Sequence variants of a minibinder against Enterococcus FlgN

The starting design is a 94-residue minibinder that lays its third and fourth helices against a helical surface of the Enterococcus flagellar protein FlgN. All structures and outcomes here are computed predictions, untested by experiment.

Target sequence: MDDKLQAKKTYYQKFLGYTEQQILELSTSIADQQKLLVKPENNEFEQKILVKKLASDKRKMQSFLNGEGLLRSILQQLDNIHTTIANQDQNNSLWNRFFRSSSNELANHQKLLHTYELLFEEIMKGLYSDTQKASPYKKLVPKERYR

Starting binder sequence: HIEASEETIDELAGILAGHVAPLARKVRAGESTPEEEAEMKKTLSRMAKKYSPRSAVRAFVRVQDYPDLTAGDFQAVVDAFAPVFLEVEDEEEA

Binder helix 3 lies mainly against target L118, L119, E122 and I123 and reaches N66. Helix 4 runs from target L65 and L70, past Y116 and T115, to K111. Each step mutates the parent sequence, meaning the best design up to that point.

Step 1. Q64L replaces a helix 3 glutamine that hydrogen-bonds to target N66 and touches I123. Compared with the parent sequence, it is predicted to reduce affinity sharply and is dropped. Leucine still touches both residues but cannot form the hydrogen bond, which probably accounts for the loss.

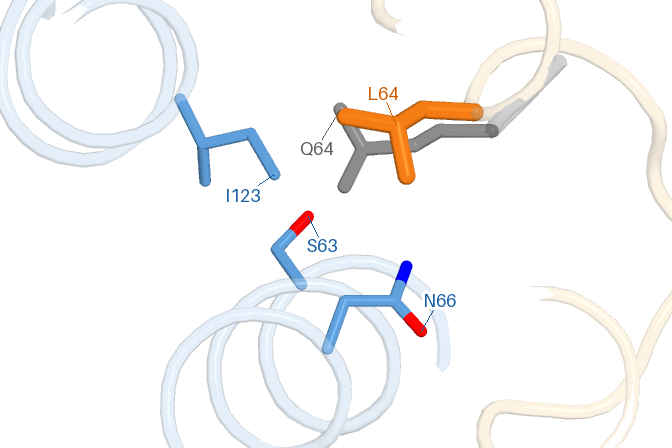
Q64L, with the old side chain in gray, the new one in orange, and target S63, N66 and I123 in blue. Dashes in these pictures mark polar contacts in a single prediction; the text follows the consensus of the predictions, so the two can differ.

Step 2. A71L/E89D alters two helix 4 residues: A71 rests on target L65, and E89 grazes target K111. Predicted affinity falls steeply, and the pair is discarded. L71 additionally meets target N66, while D89 has no lasting contact. Crowding near N66 is plausible, but this step cannot separate the mutations.

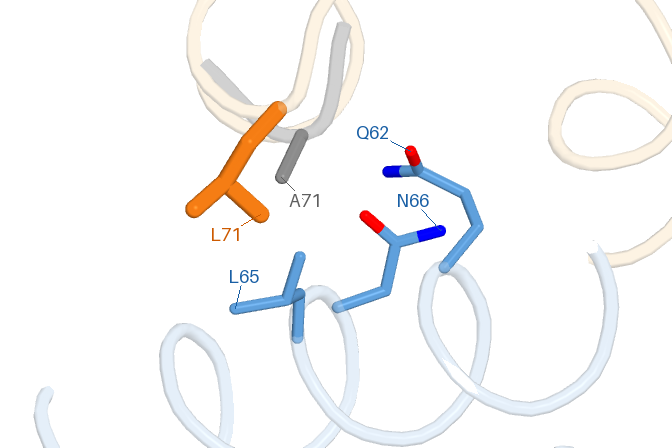
A71L beside target Q62, L65 and N66.

Step 3. V61I/E93D changes a helix 3 valine lying against target E122 and a helix 4 glutamate salt-bridged to target K111. The pair makes for an essentially unchanged binder in the model and is not kept. I61 now contacts target I123, and D93 loses the salt bridge, which may therefore be dispensable.

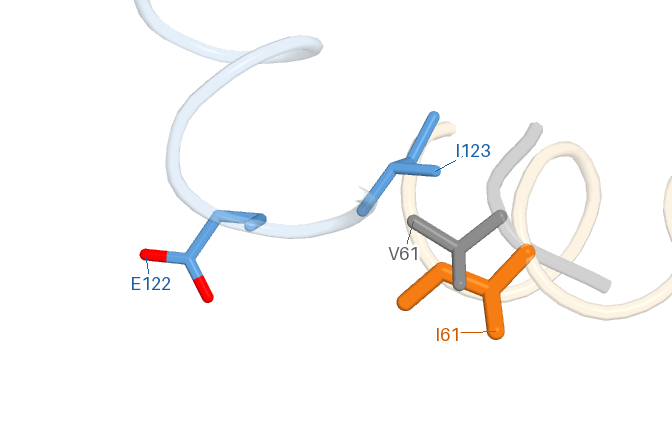
V61I beside target E122 and I123.

Step 4. F74Y adds a hydroxyl to a helix 4 ring seated among target N66, L70 and I123. The model suggests that affinity is lower than before, so F74 stays. Tyrosine loses the L70 contact, perhaps because its polar tip fits this largely nonpolar site poorly.

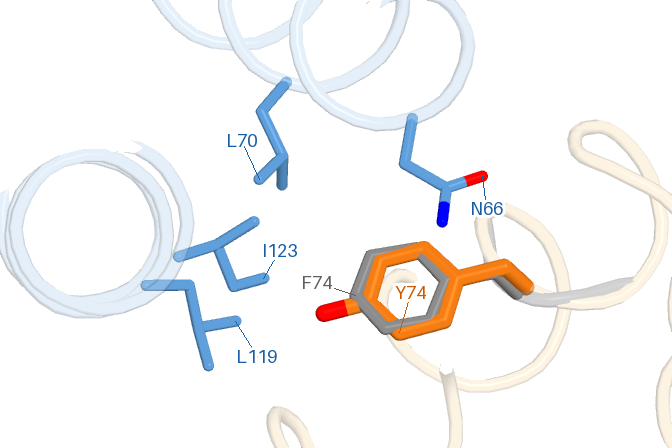
F74Y among target N66, L70, L119 and I123.

Step 5. P67F/L86A replaces a loop proline with no stable target contact and a helix 4 leucine touching target K111 and L112. The predicted interface is about as good as that of the parent sequence, which is retained. F67 remains uninvolved, and A86 keeps only K111. Binder A82 gains packing with target Y116 and binder D90 with K111, while binder F74 loses target L70, so the changes may offset one another.

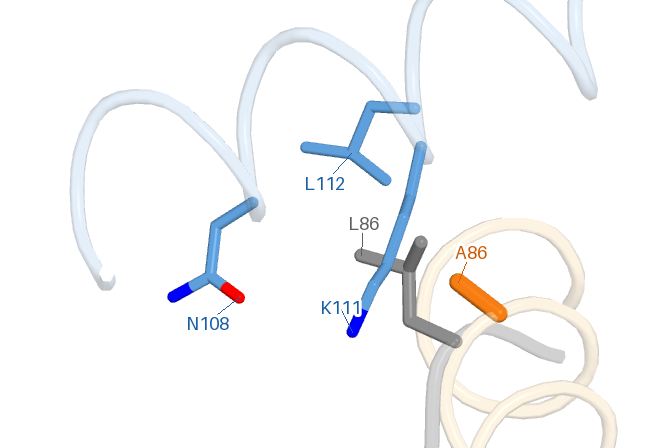
L86A near target N108, K111 and L112.

Step 6. Q75N shortens a helix 4 glutamine that touches target G69 and hydrogen-bonds to S73 and the L70 backbone. It is predicted to reduce affinity greatly and is dropped. Only the G69 contact survives, suggesting that the same amide, one carbon shorter, cannot reach its partners.

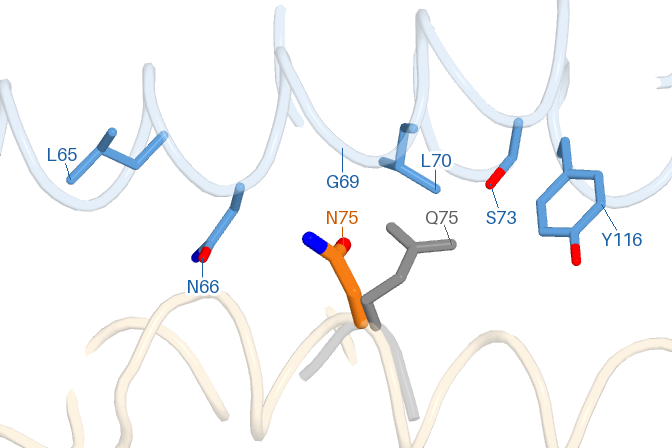
Q75N with target G69, L70, S73 and their neighbors.

Step 7. V57S/A82T changes a helix 3 valine set against target L118, L119 and E122, and a helix 4 alanine on target T115. Modelled affinity drops far below that of the parent sequence, and neither mutation is kept. S57 retains only E122, while T82 adds target Y116. Lost hydrophobic contact with the leucines is a likely cause, though the bulkier threonine may contribute.

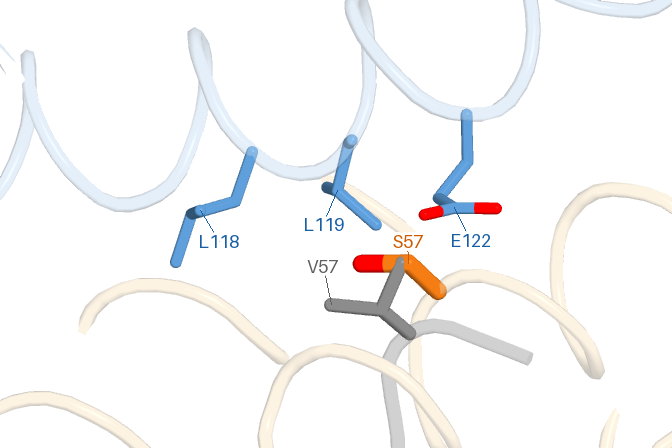
V57S facing target L118, L119 and E122.

Step 8. V78A trims a helix 4 valine in contact with target L70, Y116 and L119. It makes for a better predicted binder and enters the parent sequence. Alanine only brushes those residues, but binder F81 now meets target L119 and binder A82 meets target Y116. The smaller side chain may let the helix settle closer.

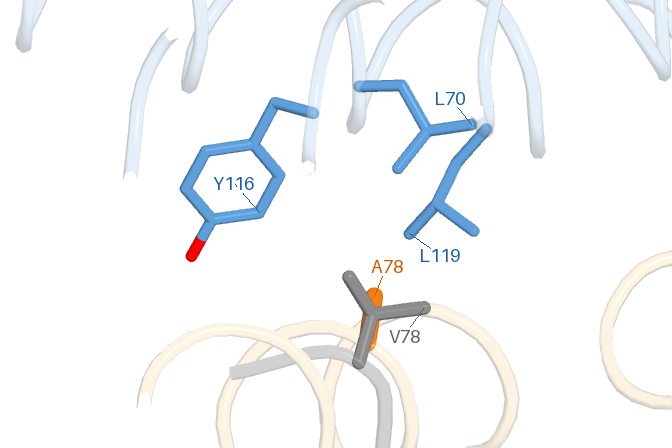
V78A facing target L70, Y116 and L119.

Step 9. F85Y modifies a helix 4 ring that now only skims target T115. The model leaves affinity about where it was, and the mutation is not adopted. Y85 rests more fully on T115, and binder E89 gains a salt bridge to target K111, yet these added contacts bring no evident benefit.

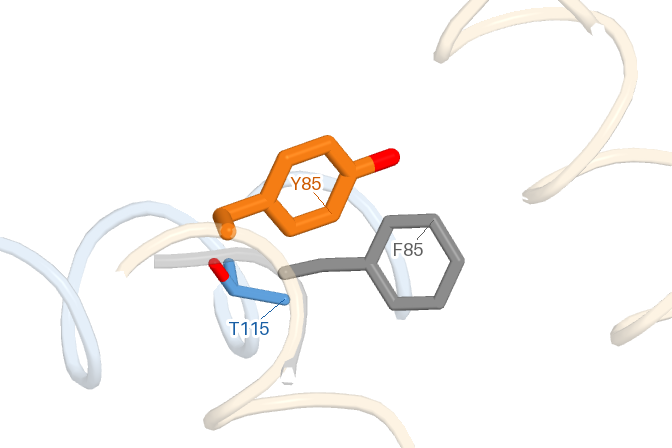
F85Y beside target T115.

Step 10. V61F/E87Y replaces the valine now touching target E122 and I123 and a helix 4 glutamate with no regular target partner. The predicted interface is far worse than that of the parent sequence, and the pair is discarded. F61 keeps the same partners and Y87 gains none, so the contacts do not explain the loss. The ring at 61 may be too bulky, but its effect is not isolated.

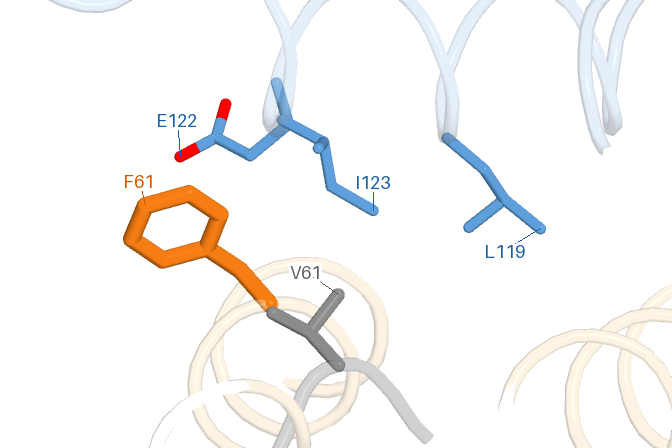
V61F near target L119, E122 and I123.

Step 11. F74S removes the ring that sits among target N66, L70 and I123. It is predicted to weaken binding severely and is dropped. The binder can no longer be placed reliably, so its new contacts are unknown. Serine is presumably too small and polar to fill this site.

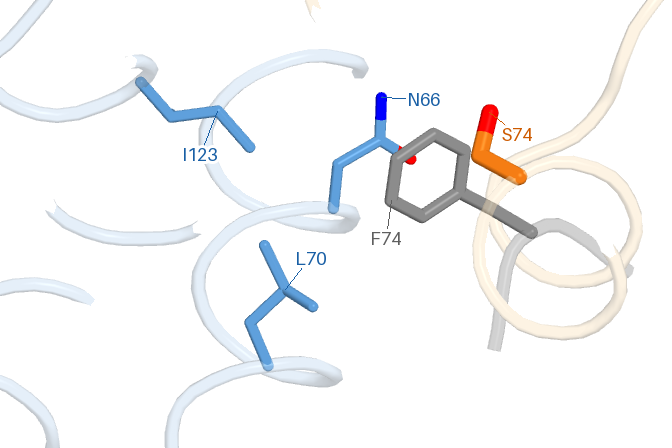
F74S with target N66, L70 and I123.

Step 12. A71L, this time alone, enlarges the alanine on target L65. Computed affinity decreases relative to the parent sequence, so A71 stays. Leucine again reaches target N66, and binder Q75 loses its hydrogen bond to the target L70 backbone. The extra bulk may prop this end of helix 4 away, consistent with step 2.

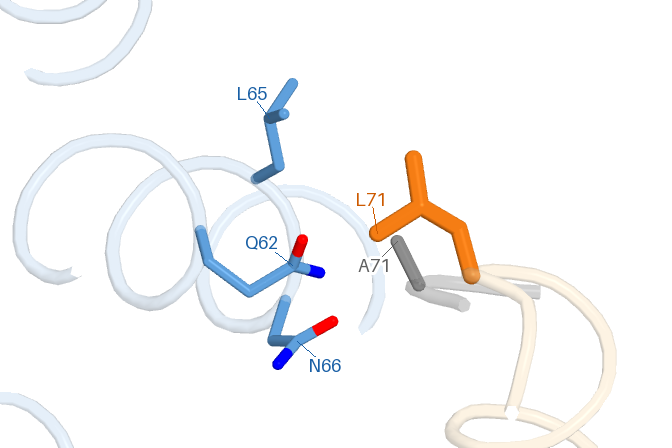
A71L against target Q62, L65 and N66.

Step 13. F60L/F85M replaces two phenylalanines, one in helix 3 against target L119 and one in helix 4 just reaching target T115. The pair makes for a better binder in the model and is carried forward. L60 keeps L119 and M85 settles on T115, although binder F81 loses L119. Less bulky, more flexible side chains may fit better, but neither mutation can be credited alone.

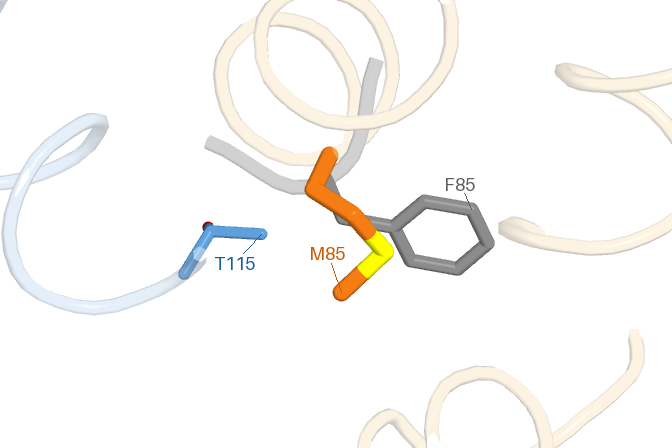
F85M beside target T115.

Step 14. F74M/E89R changes the ring contacting target N66, L70 and I123, together with a glutamate that has no persistent target contact. The model suggests much lower affinity than before, and both are dropped. No reliable binding arrangement emerges. Loss of the ring would fit steps 4 and 11, though an arginine near target K111 could also be unfavorable.

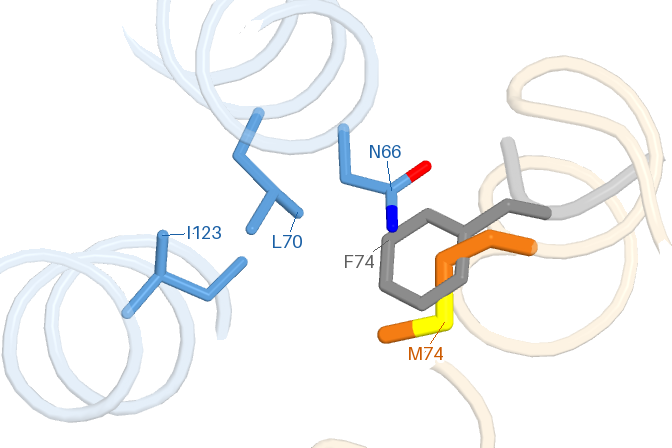
F74M with target N66, L70 and I123.

Step 15. A82G removes a helix 4 methyl group lying against target T115 and Y116. The predicted interface is much poorer than that of the parent sequence, so A82 stays. Glycine makes only glancing contact with target L112 and T115. It probably sacrifices close packing and may also destabilize the helix.

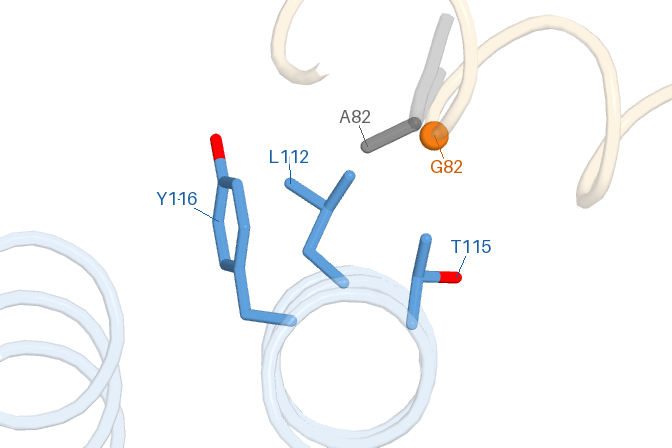
A82G near target L112, T115 and Y116.

Step 16. D90N neutralizes a helix 4 aspartate salt-bridged to target K111. Compared with the parent sequence, it is predicted to enhance affinity and is kept. N90 hydrogen-bonds to target N108 and K111, while binder R58 gains contact with target E122 and binder L86 with target L112. An amide both donates and accepts hydrogen bonds, which may suit this site better than a charge.

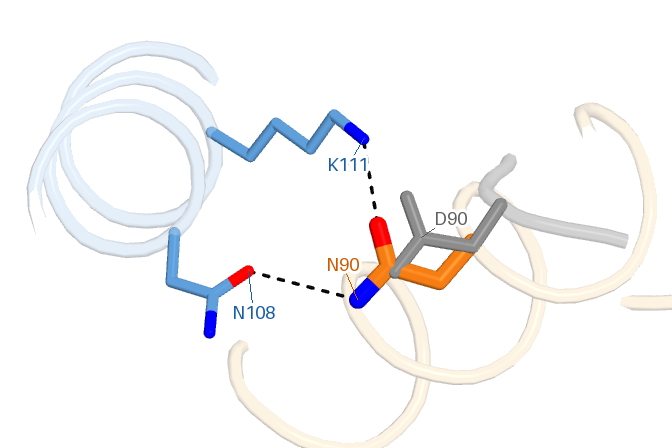
D90N beside target N108 and K111.

The best design of the series carries F60L/V78A/F85M/D90N. It is predicted to bind far better than the starting design, and its interface is modelled with confidence.

Final binder sequence: HIEASEETIDELAGILAGHVAPLARKVRAGESTPEEEAEMKKTLSRMAKKYSPRSAVRALVRVQDYPDLTAGDFQAVADAFAPVMLEVENEEEA

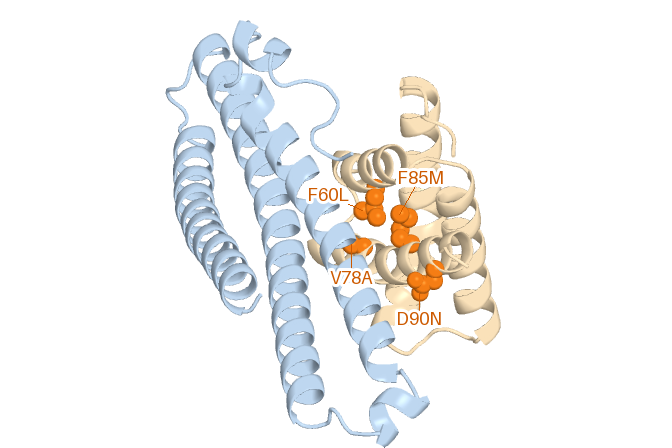
The final complex, with the target in pale blue, the binder in pale orange and side chains that differ from the start as orange spheres.

Against FlgN, the predictions favor a hydrophobic core bordered by well-placed amides. Binder position 74 prefers phenylalanine against target N66, L70 and I123, and every variant replacing it fares worse. Glutamine is favored at 64, where it bonds to target S63 and N66 in the final design, and at 75, where it reaches target S73 and the L70 backbone. Asparagine at 90 suits target N108 and K111. Along helix 4, alanine is preferred to leucine at 71, to valine at 78 and to glycine at 82.

With less certainty, because the evidence comes from paired mutations, the predictions favor moderate nonpolar side chains at binder 57, 60 and 61, facing the target surface from L118 to I123, and methionine at 85. They argue against adding bulk at 71 or 78, shortening Q75, or stripping the polar group from Q64, and they show little reward for salt bridges to target K111.